# Nanobody designs against an HTH merR-type domain

The target is an HTH merR-type domain-containing protein from Actinomycetes.

Target sequence: MLIGEFAHRTGVSARALRHYEDQGLLEPVRDTNGYRHYDASDVTVVDQIQAMISAGLGTNMIRRYLDCARTGVHGTSLELCPDLRSELDRIAARLTRQQAAVAATRQRLAELTGTQLVTDERADTLG

Starting nanobody, numbered sequentially along the chain: QVQLVETGGGLVQAGGSLRLSCAASGRPLELYAMAWFRQAPGTEREFVALIYRAGSTEYADSVKGRFVISRDNDKNMAYLQMNSLKSEDTAIYYCGARVAGGTGSYSEAGAYRYWGQGTQVTVSS

This is the structural model for those sequences.
Amino acid sequence: MLIGEFAHRTGVSARALRHYEDQGLLEPVRDTNGYRHYDASDVTVVDQIQAMISAGLGTNMIRRYLDCARTGVHGTSLELCPDLRSELDRIAARLTRQQAAVAATRQRLAELTGTQLVTDERADTLG
Amino acid sequence: QVQLVETGGGLVQAGGSLRLSCAASGRPLELYAMAWFRQAPGTEREFVALIYRAGSTEYADSVKGRFVISRDNDKNMAYLQMNSLKSEDTAIYYCGARVAGGTGSYSEAGAYRYWGQGTQVTVSS
């Protein structure tokens, strides 16, 4: 199917589909006139890309780990290939540390509310 | 579209080693999962080795421990290091490329859209 029909079927704009191609995430076949042709497997790839984008993965992560994407009756999931598992574990550990750091910072700010601060943006004056 | 050219085939004695190269042009190799398949006379293409874009690898049981697939995205090259070669390794070796995602097994020849023209490997006893 050509890009117009493919955009309608996937719910993704033609501009976004060209962007996915430029980013190396999608590769339609070109005919002799240079028109893009998409098939049913390309629909699945777009669904997998959309699922990964919605989970907050950046383009480099998607390009690297789309190989782990699987599509079934419940939609798209990422199977835990060995490299992907370790990468997700690192991301989860980093987010856990960030949550703890934010919580600690908020607690220090709350403790300073017993001092006569002018505003919260002046908390750095109380080193 | 990506164009693939295999090199490095030849005649080698049993127990010897050979390194195959797959040069990609037209598109960056980093966009693709890469595989090697082989075909002996009178047979279908047989899966040999696969490297995903993230660097994970898979091997056919018949070559595990003897063959090593690798990629160098900066040079736009994929490689197959073949060690401890046996007469049953004699075949035409093809590199294949596919985009990620979709359906189908990466160890099936039908899953690959792009192919080189092949390089002959002959192992003499």

All structures and outcomes here are computed predictions; no binding was measured.

## The CDR2 and CDR3 loops

Design 1 mutates binder Ala54 to Pro in CDR2. The variant is predicted to bind worse than the starting nanobody, which remains the baseline. Neither settles into a reliable pose, so contacts cannot explain the difference.

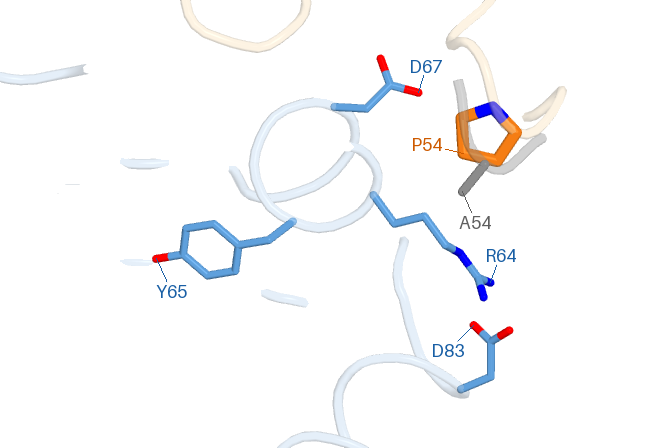
Ala54 to Pro near target Arg64, Tyr65, Asp67 and Asp83, with the old side chain gray, the new one orange and target residues blue. The close-ups each come from a single predicted structure, whose polar contacts are dashed; the text goes by what most predictions agree on, which may be fewer bonds.

Design 2 combines Ala54 to Lys with Tyr106 to Lys in CDR3. In models of the complex, it binds less favorably than the baseline. It adds two positive charges and removes an aromatic ring, but its placement is uncertain and neither mutation can be singled out.

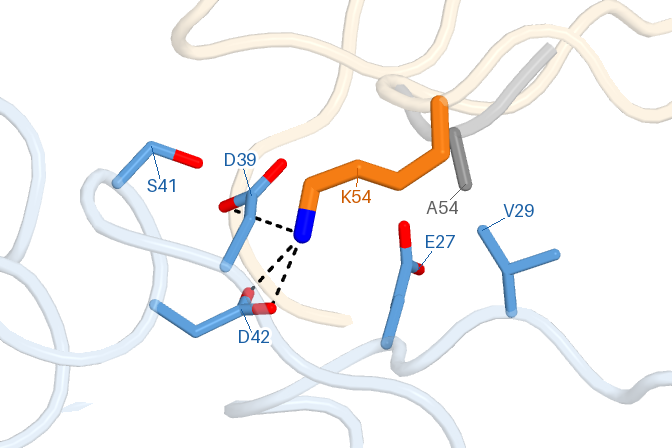
Ala54 to Lys, with the old binder laid onto the new pose, near target Glu27, Val29, Asp39, Ser41 and Asp42.

Design 3 changes Tyr52 to Phe in CDR2. Engineered into the baseline, the mutation is expected to loosen binding. Only a hydroxyl is removed, but without a trustworthy pose its partner, if any, is unknown.

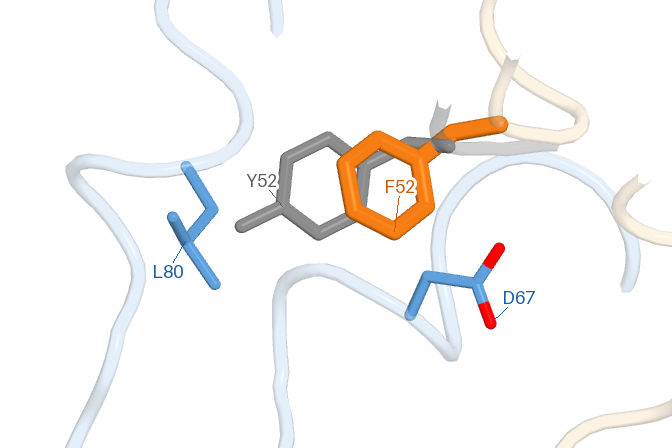
Tyr52 to Phe beside target Asp67 and Leu80.

Design 4, Gly102 to Tyr in CDR3, is predicted to bind about as well as the baseline and is not kept. The large ring leaves the binder's placement unresolved.

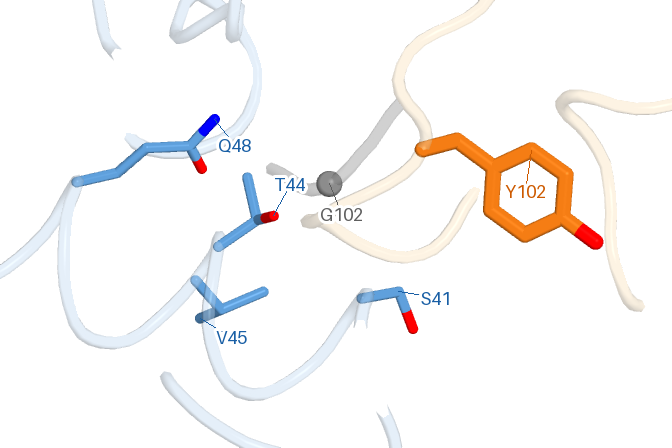
Gly102 to Tyr near target Ser41, Thr44, Val45 and Gln48.

Design 5 pairs Gly101 to Tyr with Gly102 to Glu. As modelled, it binds less favorably than the baseline. Replacing two glycines adds bulk and charge and may restrict CDR3, though there is no dependable pose to check this against.

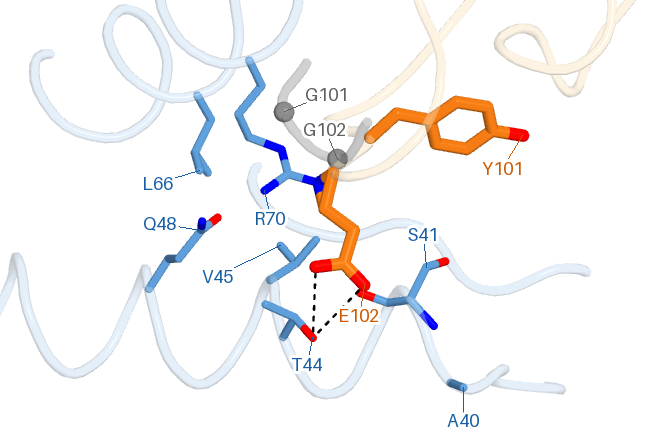
Gly101 to Tyr and Gly102 to Glu near target Ser41, Val45, Gln48, Leu66 and Arg70.

Design 6 introduces Ala54 to Ser and Gly101 to Ser. Together they tighten predicted binding, and both enter the baseline. A defined pose now appears. Binder Ser54 rests against target Arg64 and Tyr65 and forms a backbone-to-backbone hydrogen bond with that arginine, while binder Ser101 only grazes target Ser41 and Val45. A small polar residue may suit the close approach of the two backbones, but this design does not separate the two mutations.

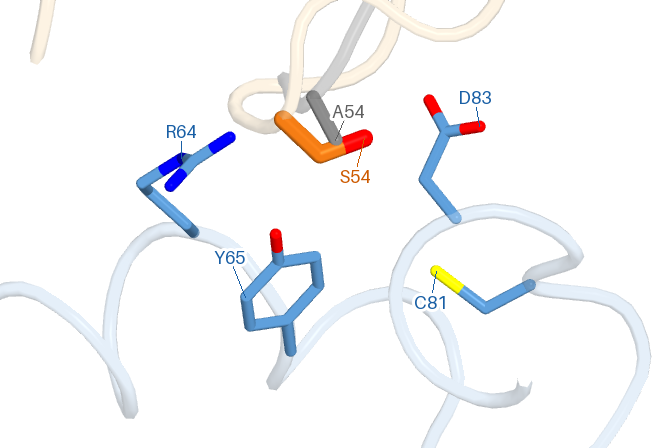
Ala54 to Ser near target Arg64, Tyr65, Cys81 and Asp83.

## Around target Glu27, Asp67 and Pro82

Design 7 mutates Tyr32 to Trp in CDR1 and Arg53 to Lys in CDR2. The variant is predicted to bind far worse than the baseline, and the defined pose is lost. Binder Tyr32 lies against target Glu27 in the baseline and hydrogen-bonds to it. Binder Arg53 forms a salt bridge with target Asp67 and hydrogen-bonds to the backbones of target Gly24 and Arg63. Lysine keeps the charge but lacks arginine's broad array of donors, and tryptophan lacks the hydroxyl, so either seemingly conservative swap could be responsible.

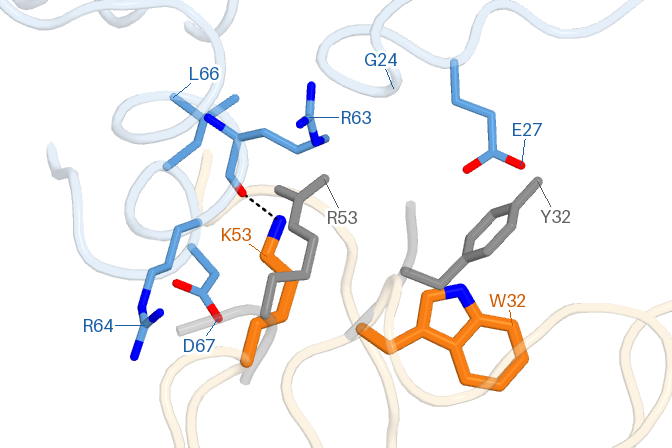
Arg53 to Lys and Tyr32 to Trp among target Gly24, Glu27, Arg63 and Asp67.

Design 8 changes Ser56 to Tyr in CDR2. In the computed complex it binds more favorably than the baseline, and Tyr56 is carried forward. The serine's hydrogen bond to target Asp83 gives way to packing against target Cys81 and Pro82. Aromatic rings sit well on proline and cysteine, and covering this nonpolar patch plausibly outweighs one polar contact.

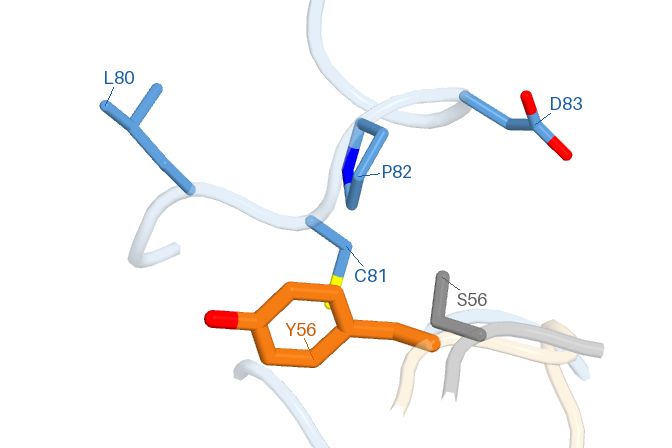
Ser56 to Tyr beside target Leu80, Cys81, Pro82 and Asp83.

Design 9 combines Tyr32 to Thr with Tyr114 to Phe in CDR3. Built into the baseline, the pair is expected to loosen binding greatly, and no reliable pose remains. Binder Tyr32 only brushes target Glu27 in this baseline, whereas binder Tyr114 both packs against it and hydrogen-bonds to it. Phenylalanine cannot make that bond, a plausible cause, although the shorter residue at 32 may contribute.

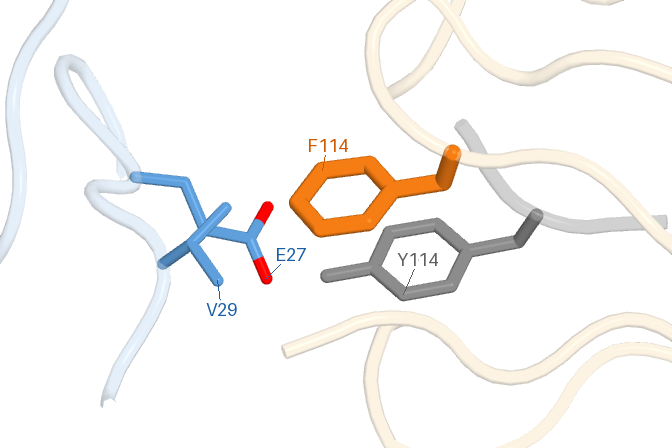
Tyr114 to Phe beside target Glu27 and Val29.

Design 10 carries Arg53 to Leu and, in CDR3, Val99 to Met. It is predicted to bind worse than the baseline. Leu53 touches target Arg63 and Asp67 and keeps the bond from its own backbone to Asp67, but loses arginine's salt bridge and both bonds to the target backbone. Val99 covers target Leu25, Leu26 and Glu27; Met99 instead meets Gly24 and Glu27.

The pose also shifts. Binder Ser54 leaves target Arg64 and Tyr65 to bond with Asp67, binder Arg27 bonds to the backbone of target Glu21, and binder Tyr56 reaches target Leu80. These gains apparently do not repay the losses.

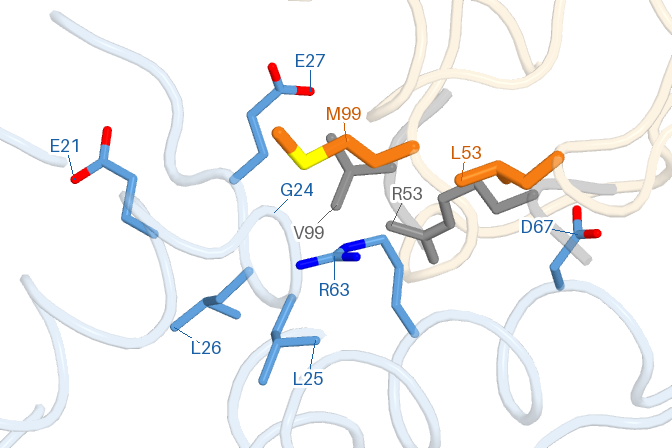
Arg53 to Leu and Val99 to Met near target Gly24, Leu25, Leu26, Glu27, Arg63 and Asp67.

## Loop backbones and neighboring side chains

Design 11 mutates Gly102 to Ser. In models of the complex, it binds far less favorably than the baseline. The glycine backbone hydrogen-bonds to target Gln48, while serine finds no lasting contact. Elsewhere, binder Ser54 loses its bond to target Arg64 and its packing on Tyr65, and binder Val99 leaves target Leu25, although binder Arg27 gains a bond to the target Glu21 backbone. This pose may need a loop shape that glycine adopts easily. Tyrosine's neutral result in design 4 comes from a binder with no defined pose to disturb.

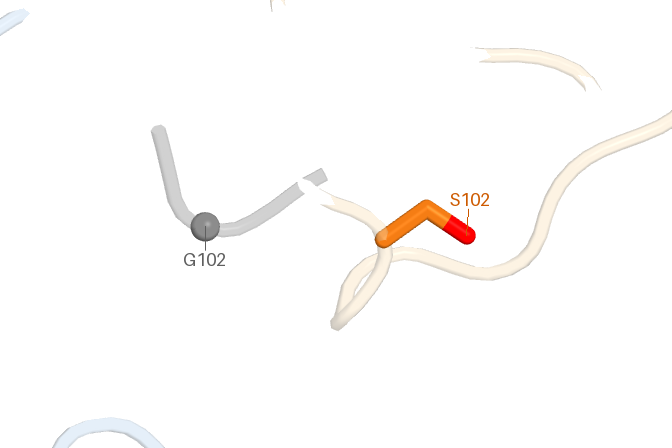
Gly102 to Ser, with the old binder laid onto the new pose and no target residue near enough to draw.

Design 12 reverts Ser54 to Ala and Tyr56 to Ser. Together the reversions sharply loosen predicted binding. The pose becomes uncertain, and with it the contacts to target Arg64, Tyr65, Cys81 and Pro82. This sequence differs from design 6 only at position 54, which suggests that Ser54 helps establish the pose and that Ser101 alone is insufficient. Alanine could make the same backbone bond, so the contacts do not fully explain the preference.

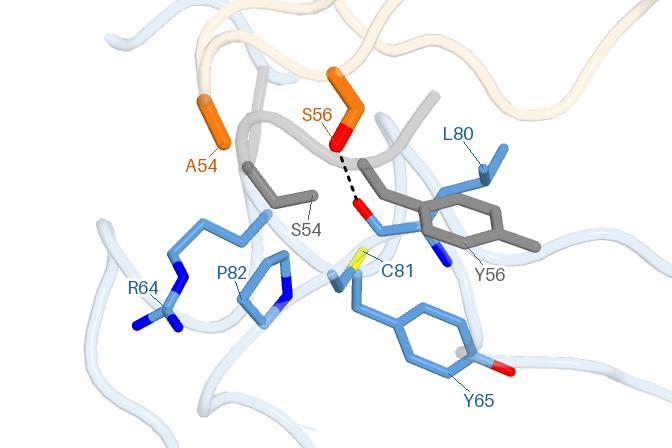
Ser54 to Ala and Tyr56 to Ser near target Arg64, Tyr65, Leu80, Cys81 and Pro82.

Design 13, with Tyr32 to Leu and Tyr56 to Asn, is predicted to bind far worse than the baseline and cannot be placed reliably. It removes one ring that lightly touches target Glu27 and another that covers target Cys81 and Pro82. Small, polar asparagine seems a poor match for that patch, but its effect is not isolated.

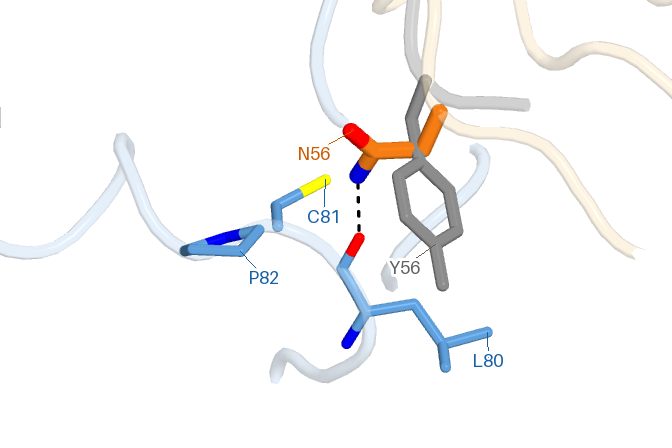
Tyr56 to Asn beside target Leu80, Cys81 and Pro82.

Design 14 changes Gly104 to Tyr in CDR3. As modelled, it binds less favorably than the baseline. The glycine has no consistent target contact, and the ring merely skims target Ser41. Meanwhile the backbone bond between binder Ser54 and target Arg64 disappears, suggesting that bulk here disturbs how CDR2 sits.

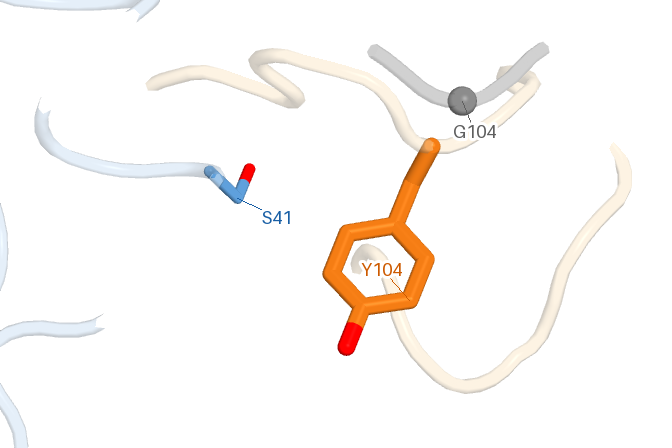
Gly104 to Tyr beside target Ser41.

## The CDR2 and CDR1 surfaces

Design 15 introduces Tyr52 to Gly and Tyr56 to Arg. Placed in the baseline, they are expected to weaken binding. Binder Tyr52 lies against target Asp67 and Cys81, whereas glycine hardly reaches Asp67. Arg56 keeps contact with target Cys81 but not Pro82, and binder Arg53 loses its bond to the target Gly24 backbone. The two rings probably supply packing that the replacements cannot match.

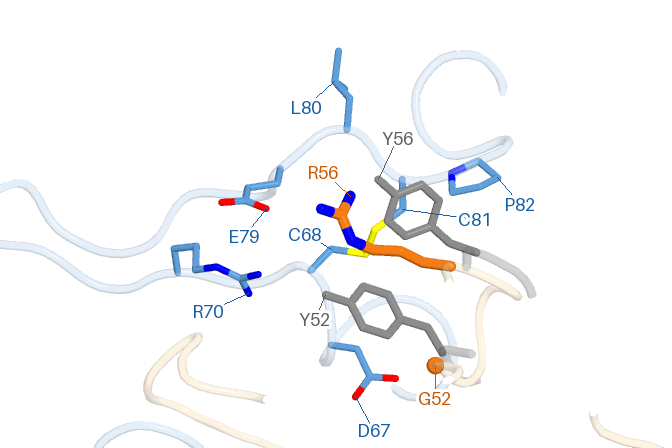
Tyr52 to Gly and Tyr56 to Arg near target Asp67, Arg70, Leu80, Cys81 and Pro82.

Design 16 mutates Tyr52 to Asp and Tyr56 to Lys. The variant is predicted to bind far worse than the baseline, with no dependable pose. The same two rings are lost, and Asp52 would also put a negative charge beside target Asp67. That repulsion may explain a larger drop than in design 15, though position 56 differs too.

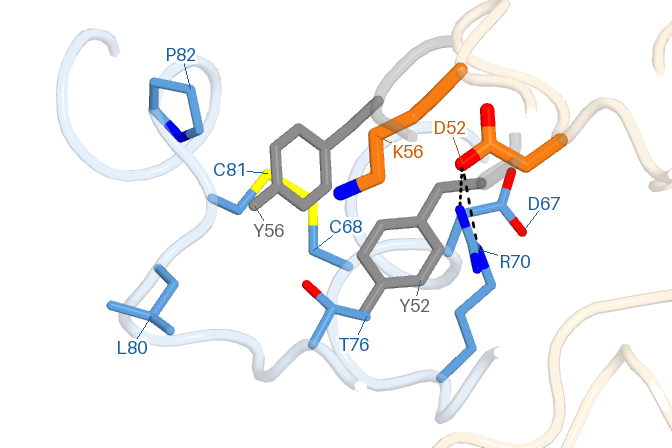
Tyr52 to Asp and Tyr56 to Lys near target Asp67, Cys68, Arg70, Cys81 and Pro82.

Design 17 changes Leu31 to Phe in CDR1. In the computed complex it binds more favorably than the baseline, and the mutation is kept. Leucine touches target Gly24 and Arg63; the broader ring retains both and adds Asp22 and Gln23. Nearby, binder Glu30 gains a salt bridge with target Arg63, binder Arg27 bonds to the target Glu21 backbone, and binder Tyr32 settles against target Glu27. A better-seated CDR1 seems to outweigh the packing lost between binder Ser54 and target Arg64, and between binder Val99 and target Leu25 and Leu26.

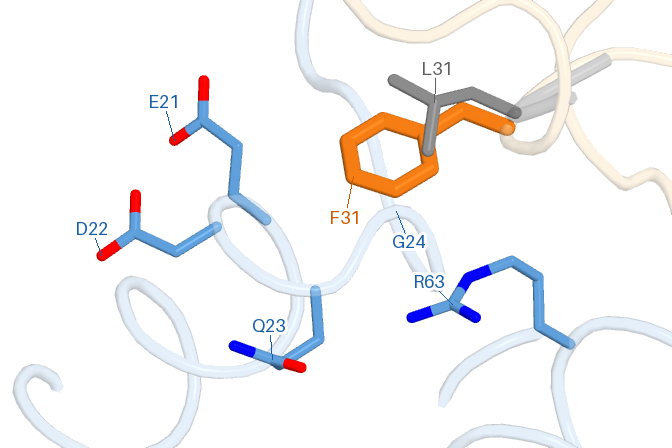
Leu31 to Phe near target Glu21, Asp22, Gln23, Gly24 and Arg63.

## The whole interface

Design 17 is the best overall, carrying Leu31 to Phe, Ala54 to Ser, Ser56 to Tyr and Gly101 to Ser. It is predicted to bind far better than the start, with moderate confidence in the modelled interface.

Final sequence: QVQLVETGGGLVQAGGSLRLSCAASGRPLEFYAMAWFRQAPGTEREFVALIYRSGYTEYADSVKGRFVISRDNDKNMAYLQMNSLKSEDTAIYYCGARVASGTGSYSEAGAYRYWGQGTQVTVSS

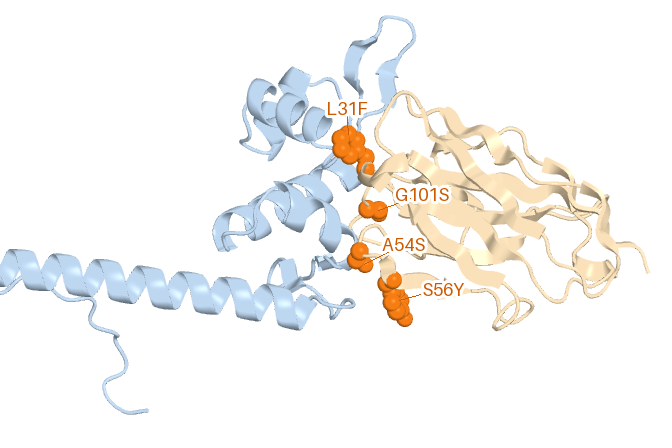
The final complex, with the target pale blue, the binder pale orange and side chains that differ from the start as orange spheres.

The predictions favor aromatic rings at two patches: binder Phe31 over target Asp22 to Gly24, and binder Tyr56 on target Pro82. Around target Asp67, they favor binder Arg53 for its salt bridge and hydrogen bonds, supported by Tyr52 and Tyr106. Target Glu27 takes hydrogen bonds from binder Tyr32 and Tyr114 and packing from Val99, though these were only mutated in pairs of changes. Small residues are preferred at binder Ser54, against the target Arg64 backbone, and at Gly102 and Gly104 in CDR3.

The predictions disfavor enlarging those two glycines once the pose is established, replacing the CDR2 rings with small or charged residues, and removing hydrogen-bond donors that face target Glu27 and Asp67.